User: The target is a CDI immunity protein domain-containing protein from Bacillaceae.

Target sequence: MEDMQRKLISYFYHHMGDGKFLRIIRSYANGEGYGTEYARFVFADYYEEWEEDYFGKEGIAYYIDRPAVEEDQEIILDYPTFYKYLREECVRYLKDYPQDKSEVEEQLERIKERFNIQEF

Starting minibinder: MRRRYRRRSLEEAARVLREIARDIGISPENAEIAAEYLREPVLSNAAQERLKELLPPSASREQRLYFVSLVRAIRRGMSLEEVREIVRRAFQ

In silico complex, binder last:
Amino acid sequence: MEDMQRKLISYFYHHMGDGKFLRIIRSYANGEGYGTEYARFVFADYYEEWEEDYFGKEGIAYYIDRPAVEEDQEIILDYPTFYKYLREECVRYLKDYPQDKSEVEEQLERIKERFNIQEF
Amino acid sequence: MRRRYRRRSLEEAARVLREIARDIGISPENAEIAAEYLREPVLSNAAQERLKELLPPSASREQRLYFVSLVRAIRRGMSLEEVREIVRRAFQ
């Protein structure tokens, strides 16, 4: 299960493409969802408790729909797991775009602060 | 899986929205403004606030939240019958 989640989240970043990476992390830092018709994410406060799609008071949901994948996927992560996978993707991104290191680090700090993420 | 609804064209979604406009008390002009937000795959915080502002001044905070939820559901393909049921419960 965790291996499949990691693969699907990695695929989300791949599908969106590196040209959108900074826009994605800025949206994370602002606590706002973002995406396209076929690949998108929202934070928990996007839904009210009575809505069918409500998934809890905290967390992030990724939706990857056909035809980007063979079957529609929904991946719900808690904030520590979300941040762990984000850090991995930042490492990959910065190998190709080292000039963006300062902004990536700034946005990571904003994200950690917003979601009260603890690293041990 | 969330496959309760089938995809629909944005034109069909806009027609559903216009059909309920009278029932929720929004003007035809404001219904057309709301229909523009059907294009957005994810509604920004600003878009959600703008949608809430399209309802009449008499609308409650809860009704404004239901309207934002309806816009998302209409885009996702909720049937007119289901939309009317929600409108009846929340706005009437």

All structures and outcomes here are computed predictions, untested by experiment.

What happens with Arg3 to Lys and Arg7 to Lys in the binder's N-terminal loop?

Expert: This variant is predicted to bind more tightly and becomes the template. Lys3 rests against target Glu52, where Arg3 had no stable contact. Lys7 gives up Arg7's salt bridges to target Glu37 and Asp65, so the contacts do not readily explain the gain.

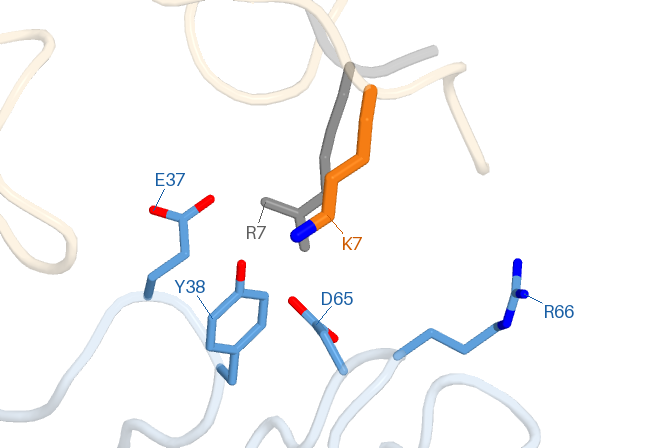
Arg7 to Lys near target Glu37, Tyr38, Asp65 and Arg66, with the old side chain gray, the new one orange and target residues blue. Each close-up shows one of several predicted models, with close polar atoms joined by dashes; only those that persist from model to model count as bonds in the text.

User: And Lys3 to Arg with Ser44 to Pro, in the binder's central loop?

Expert: Predicted binding is about the same, so the template stays. Either positive side chain at 3 lies against target Glu52, and proline, like serine, only grazes target Glu32.

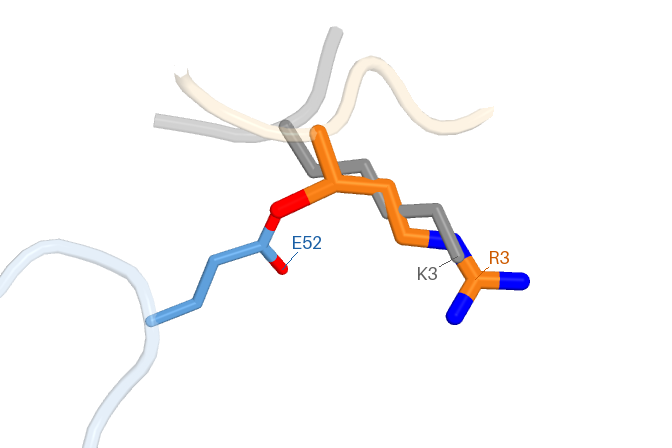
Lys3 to Arg beside target Glu52.

User: What about Leu65 to Phe and Arg72 to Asn, in the binder's fourth helix?

Expert: The pair is predicted to bind far more weakly. Phe65 still leans on target Glu48. Arg72 packed against target Tyr46, hydrogen-bonded to its backbone and formed a salt bridge with target Glu51. The shorter, neutral Asn72 still touches and bonds to Tyr46 but loses the bridge, a plausible cost. Binder Leu43 also stops packing against Tyr46.

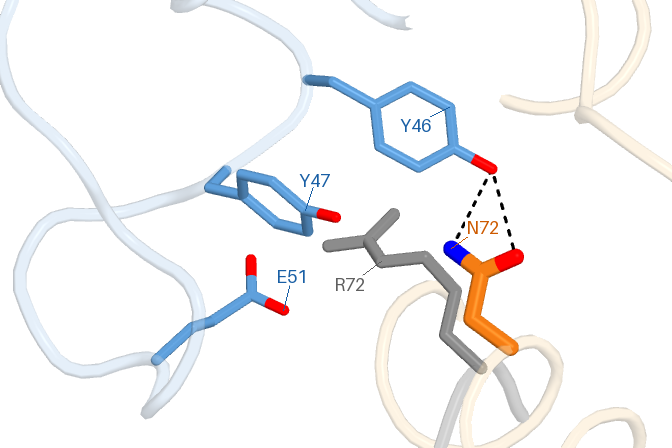
Arg72 to Asn with target Tyr46, Tyr47 and Glu51.

User: How do Leu43 to Val and Tyr66 to Trp fare?

Expert: Much weaker binding is predicted. Val43, in the central loop, keeps the backbone hydrogen bond to target Tyr46 but loses leucine's packing, perhaps because it is shorter. Trp66, in the fourth helix, meets target Trp50 as tyrosine did. Neither swap is isolated.

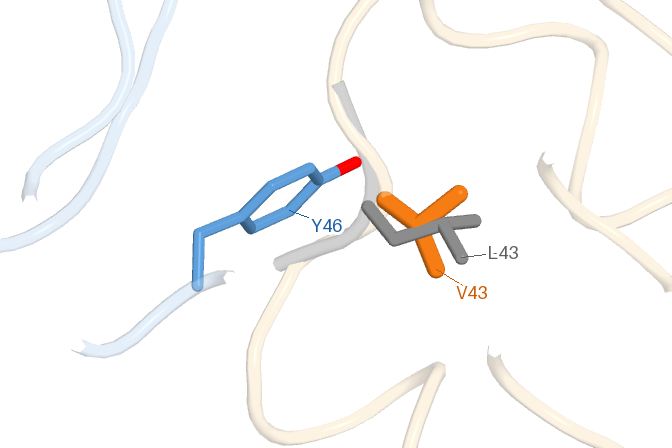
Leu43 to Val beside target Tyr46.

User: Suppose Arg2 goes to Ile and Arg72 to Met?

Expert: That variant is predicted to bind far more weakly, with no reliable placement on the target. In the template, Arg2 lies against target Asp53 and Tyr63 and pairs with target Asp65. Two hydrophobic replacements cannot make the arginines' salt bridges, which may matter on this acidic surface.

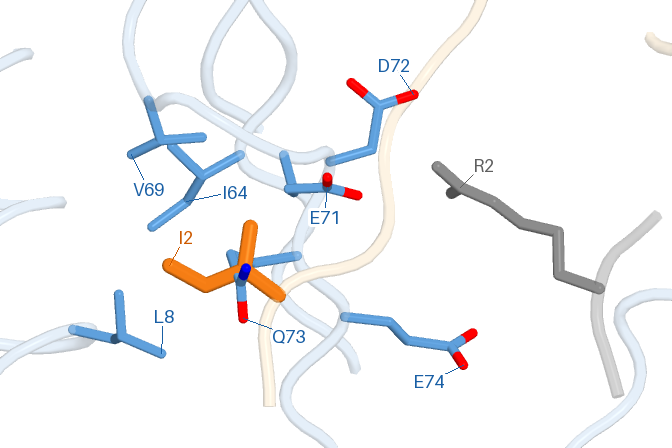
Arg2 to Ile, overlaid on the earlier pose, near target Leu8, Ile64, Val69 and Glu71 through Glu74.

User: What of Asn45 to Ile, in the binder's third helix, with Arg72 to Glu?

Expert: The model predicts far weaker binding and finds no convincing pose. Asn45 had packed against target Glu32 and bonded to it through its own backbone. Glu72 would put a negative charge by target Glu51, turning attraction into likely repulsion, though Ile45 may contribute too.

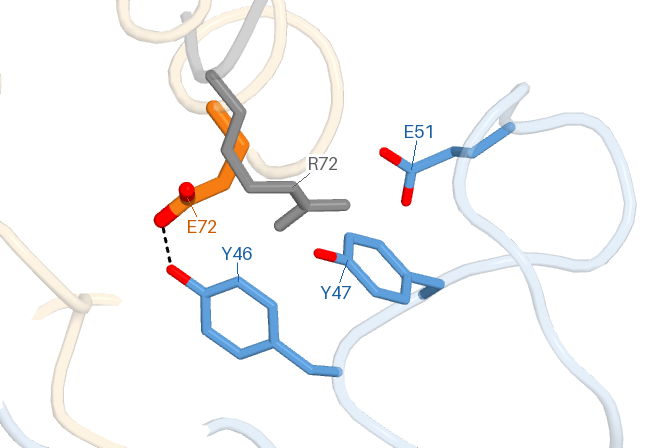
Arg72 to Glu with target Tyr46, Tyr47 and Glu51.

User: And Leu65 to Tyr with Tyr66 to Trp?

Expert: Together they are predicted to bind more weakly. The larger side chains keep the same partners, target Glu48 and Trp50, while binder Arg2 shifts from target Tyr63 toward Glu52. These contacts offer no clear reason for the loss.

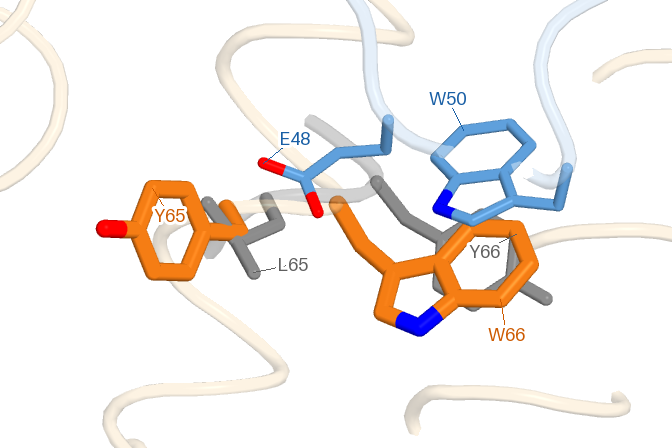
Leu65 to Tyr and Tyr66 to Trp against target Glu48 and Trp50.

User: What do Arg2 to Phe and Lys3 to Tyr do?

Expert: They are predicted to weaken binding. Tyr3 keeps contact with target Glu52 and adds a backbone hydrogen bond, but Phe2 only brushes that residue, abandoning arginine's packing and its salt bridge to target Asp65. Removing two positive charges probably suits the acidic surface poorly.

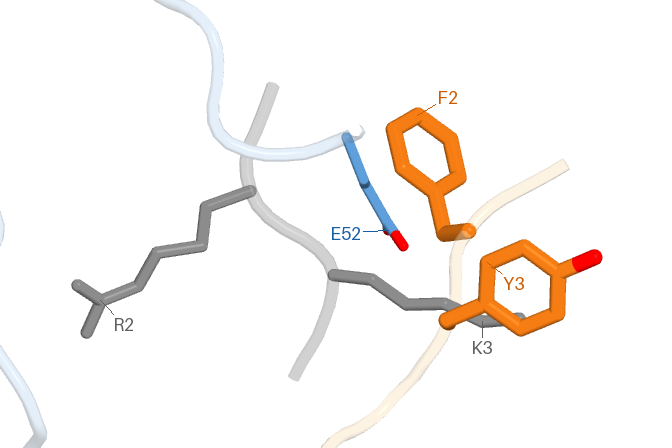
Arg2 to Phe and Lys3 to Tyr near target Glu52, with the old binder overlaid on the new pose.

User: How about Arg75 to Leu and Arg76 to Leu, in the fourth helix?

Expert: This variant is predicted to bind more weakly. Arg75 only skimmed target Glu37, and Leu75 has no lasting contact. Leu76 hardly reaches target Arg40 and Asp53, so losing Arg76's salt bridge to Asp53 seems the likelier cause.

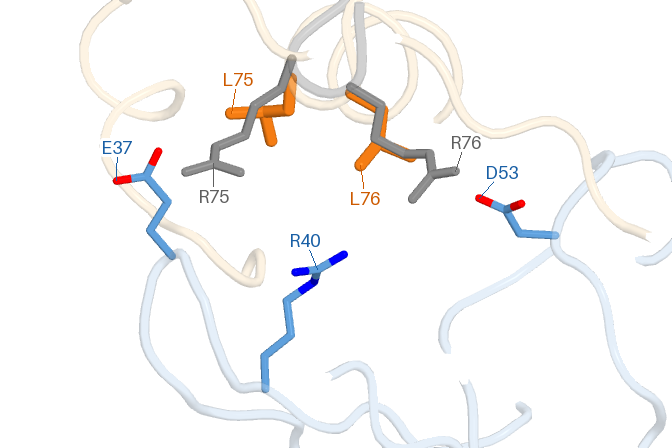
Arg75 to Leu and Arg76 to Leu near target Glu37, Arg40 and Asp53.

User: And Tyr5 to Arg with Arg89 to Glu?

Expert: Tighter binding is predicted, and both swaps enter the template. In the N-terminal loop, Arg5 forms a salt bridge with target Glu52, which tyrosine scarcely touched. Position 89, in the fifth helix, has no steady contact either way, but nearby binder Ile86 now packs against target Trp50. Either new contact could help, despite binder Glu82 approaching the like-charged Glu52.

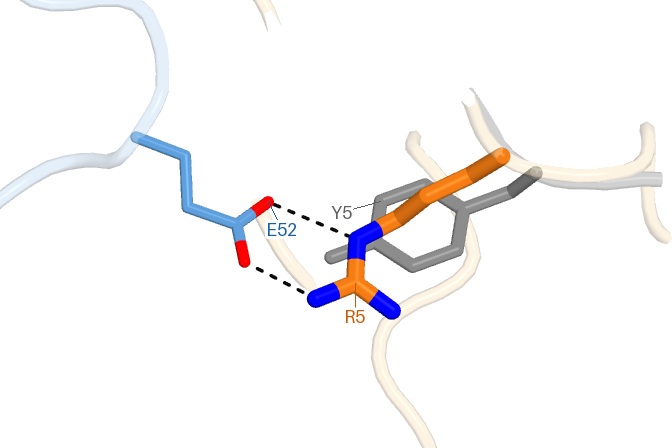
Tyr5 to Arg beside target Glu52.

User: What follows from Leu65 to Ile and Arg72 to Ala?

Expert: The variant is predicted to bind much more weakly. Ile65 still meets target Glu48, but the small Ala72 hardly reaches target Tyr46 and loses both the hydrogen bond and the bridge to target Glu51. A new salt bridge from binder Arg4 to target Asp65 apparently cannot compensate.

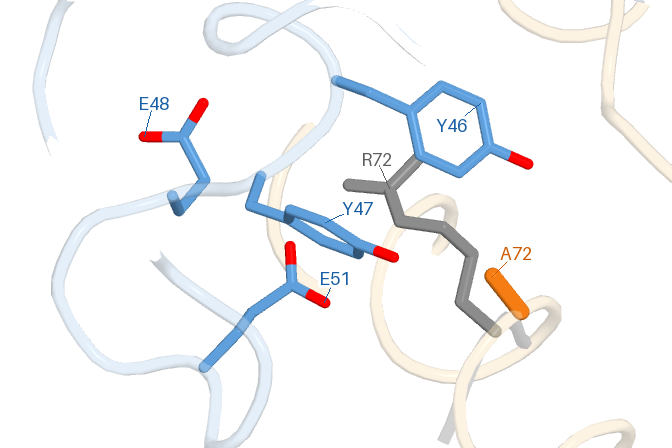
Arg72 to Ala with target Tyr46, Tyr47, Glu48 and Glu51.

User: What about Ser44 to Asp and Tyr66 to Glu?

Expert: Binding is predicted to be weaker. Asp44 brings a negative charge near target Glu32, and binder Asn45 loses its backbone hydrogen bond there, possibly through that repulsion. Glu66 still lies against target Trp50, although binder Ser69 no longer does.

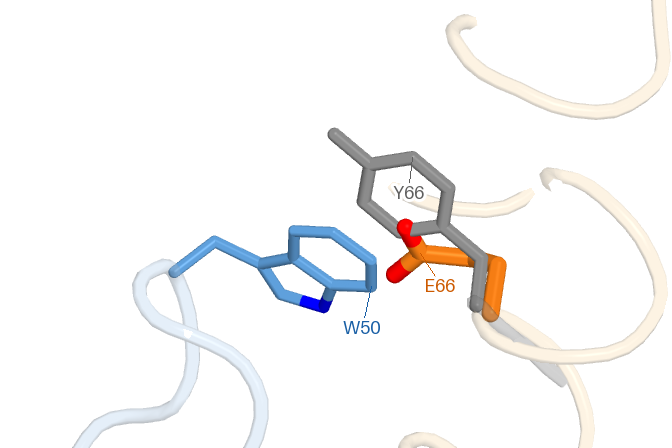
Tyr66 to Glu against target Trp50.

User: And Ser44 to Asn with Ser69 to Lys?

Expert: These are predicted to bind far more weakly. Asn44 only grazes target Glu32. In the fourth helix, Ser69 fitted against target Trp50 and Glu51, hydrogen-bonding to the latter, whereas Lys69 lies against target Glu48 and Trp50. Binder Leu43 also loses its packing and Asn45 its hydrogen bond, suggesting that lysine may be too large here despite its charge.

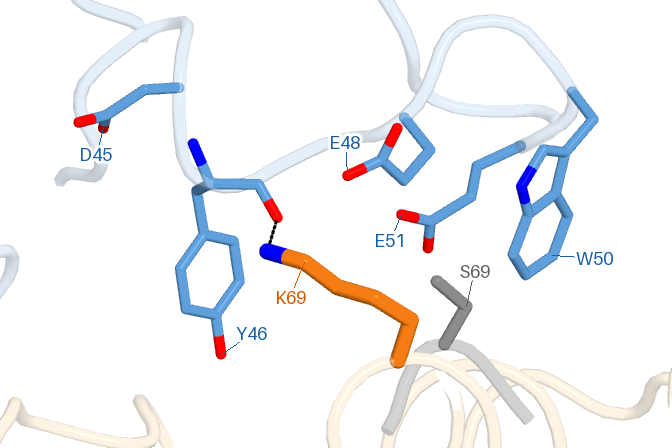
Ser69 to Lys among target Asp45, Tyr46, Glu48, Trp50 and Glu51.

User: How do Val42 to Glu and Arg72 to Phe turn out?

Expert: Predicted binding is far weaker, with no trustworthy pose. Binder Val42, in the central loop, nestled among target Gly33, Tyr34, Arg40, Val42 and Tyr46, where burying a charge is probably costly. Phe72 also cannot supply arginine's polar bonds, so either swap could be responsible.

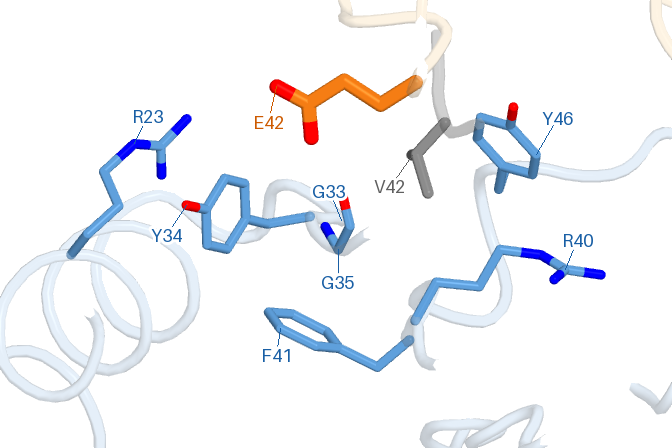
Val42 to Glu, overlaid on the earlier pose, among target Arg23, Gly33, Tyr34, Gly35, Arg40, Phe41 and Tyr46.

User: What if Arg5 returns to Tyr and Tyr66 goes to Glu?

Expert: Little change in binding is predicted, and the template stays. The salt bridge to target Glu52 disappears, as does binder Ile86's packing against target Trp50, so neither looks essential. Glu66 still touches Trp50, and its tolerance here points toward Asp44 as the problem in the earlier pairing.

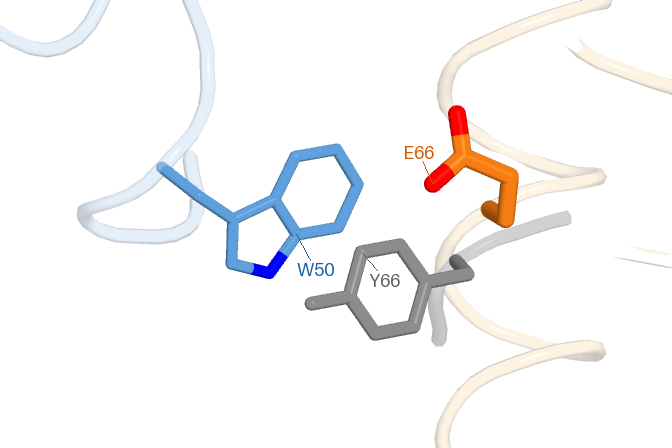
Tyr66 to Glu beside target Trp50.

User: And Lys7 to Pro with Leu65 to Phe?

Expert: The pair is predicted to bind more weakly. Pro7 loses lysine's faint contacts with target Glu37, Tyr38 and Arg66, and Phe65 only skims target Glu48. Binder Arg76 also loses its bridge to target Asp53, which may contribute.

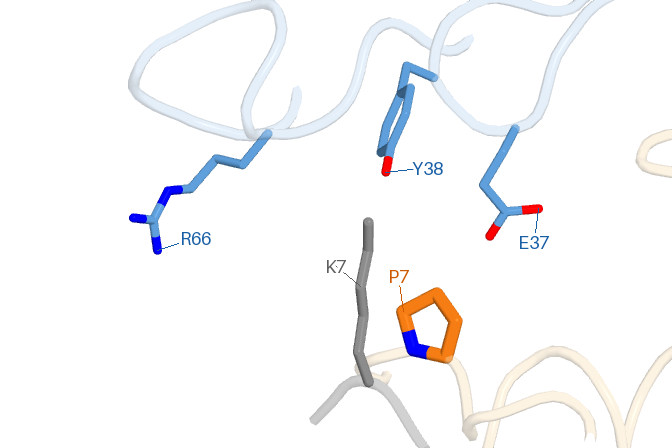
Lys7 to Pro near target Glu37, Tyr38 and Arg66.

User: What happens with Ser69 to Ala and Arg72 to Val?

Expert: Weaker binding is predicted. Ala69 still fits against target Trp50 and Glu51, and Val72 packs against target Tyr46 and Tyr47. Both polar bonds to Glu51 and the one to Tyr46's backbone vanish, however, suggesting that packing alone falls short.

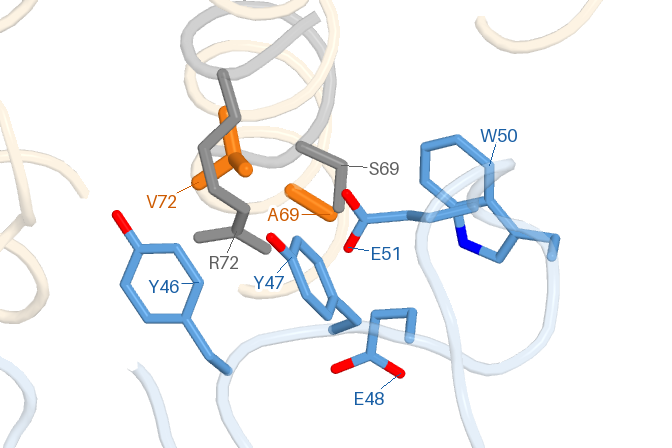
Ser69 to Ala and Arg72 to Val with target Tyr46, Tyr47, Glu48, Trp50 and Glu51.

User: How about Lys7 to Arg and Met78 to Ile?

Expert: Predicted binding hardly moves, so neither is kept. Arg7 hydrogen-bonds to the backbone of target Glu37 but approaches the positive target Arg40, effects that may cancel. Ile78, in the loop after the fourth helix, loses only a glancing contact with target Glu52.

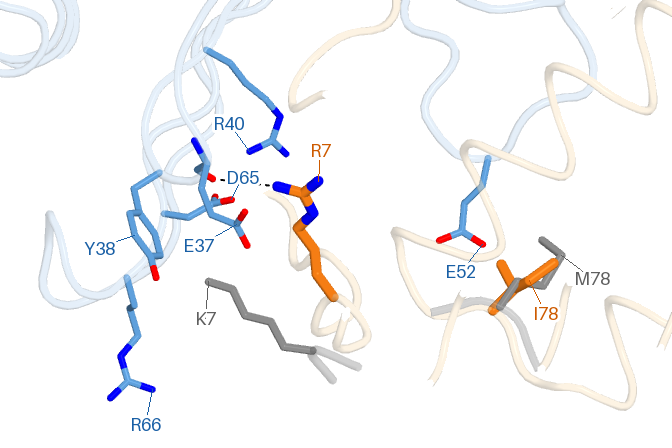
Lys7 to Arg and Met78 to Ile with target Glu37, Tyr38, Arg40, Glu52, Asp65 and Arg66.

User: And Leu65 to Lys with Arg72 to Lys?

Expert: This variant is predicted to bind more tightly and becomes the template. Lys72 preserves arginine's packing and hydrogen bond with target Tyr46 and its bridge to target Glu51. Lys65 turns simple packing against target Glu48 into a salt bridge, the likeliest source of the gain, though the swaps are not separated.

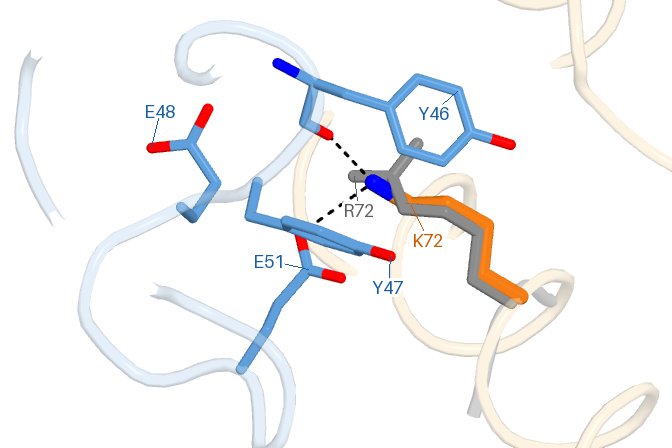
Arg72 to Lys with target Tyr46, Tyr47, Glu48 and Glu51.

User: Which design is best overall, and what does this target want?

Expert: The best is that last template, carrying Lys3, Arg5, Lys7, Lys65, Lys72 and Glu89. It has a confidently modelled interface and is predicted to bind far more tightly than the start.

Final sequence: MRKRRRKRSLEEAARVLREIARDIGISPENAEIAAEYLREPVLSNAAQERLKELLPPSASREQRKYFVSLVKAIRRGMSLEEVREIVREAFQ

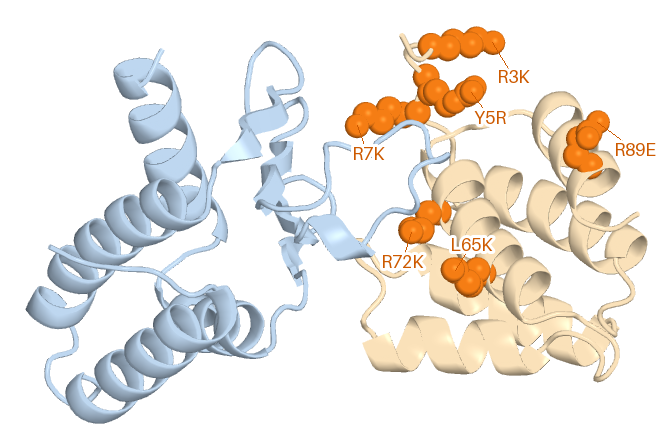
The whole final complex, with the target pale blue, the binder pale orange and side chains that differ from the start as orange spheres.

The predictions favor positive charges matched to the target's acidic loops, beside a snug hydrophobic contact. Binder position 72 suits Lys or Arg, able to reach both target Tyr46 and Glu51. Every variant with anything else there fares worse, though each carries a second swap. Binder Lys65 pairs with target Glu48, and binder Arg76 and Arg2 with target Asp53. Binder Arg4 and Arg5 add bridges to target Asp72 and Glu52, the latter apparently dispensable.

In the binder's central loop, the predictions favor hydrophobic Val42 and Leu43 against target Tyr46, followed by Asn45 at target Glu32. Binder position 69 appears to need a small hydrogen-bonding residue such as Ser, while 66 can accept Tyr or Glu against target Trp50. In the binder, they argue against acidic residues at 42, 44 or 72, a long side chain at 69, aromatics at 65, Trp at 66, and trading the salt-bridging charges at 2, 72 or 76 for hydrophobic side chains.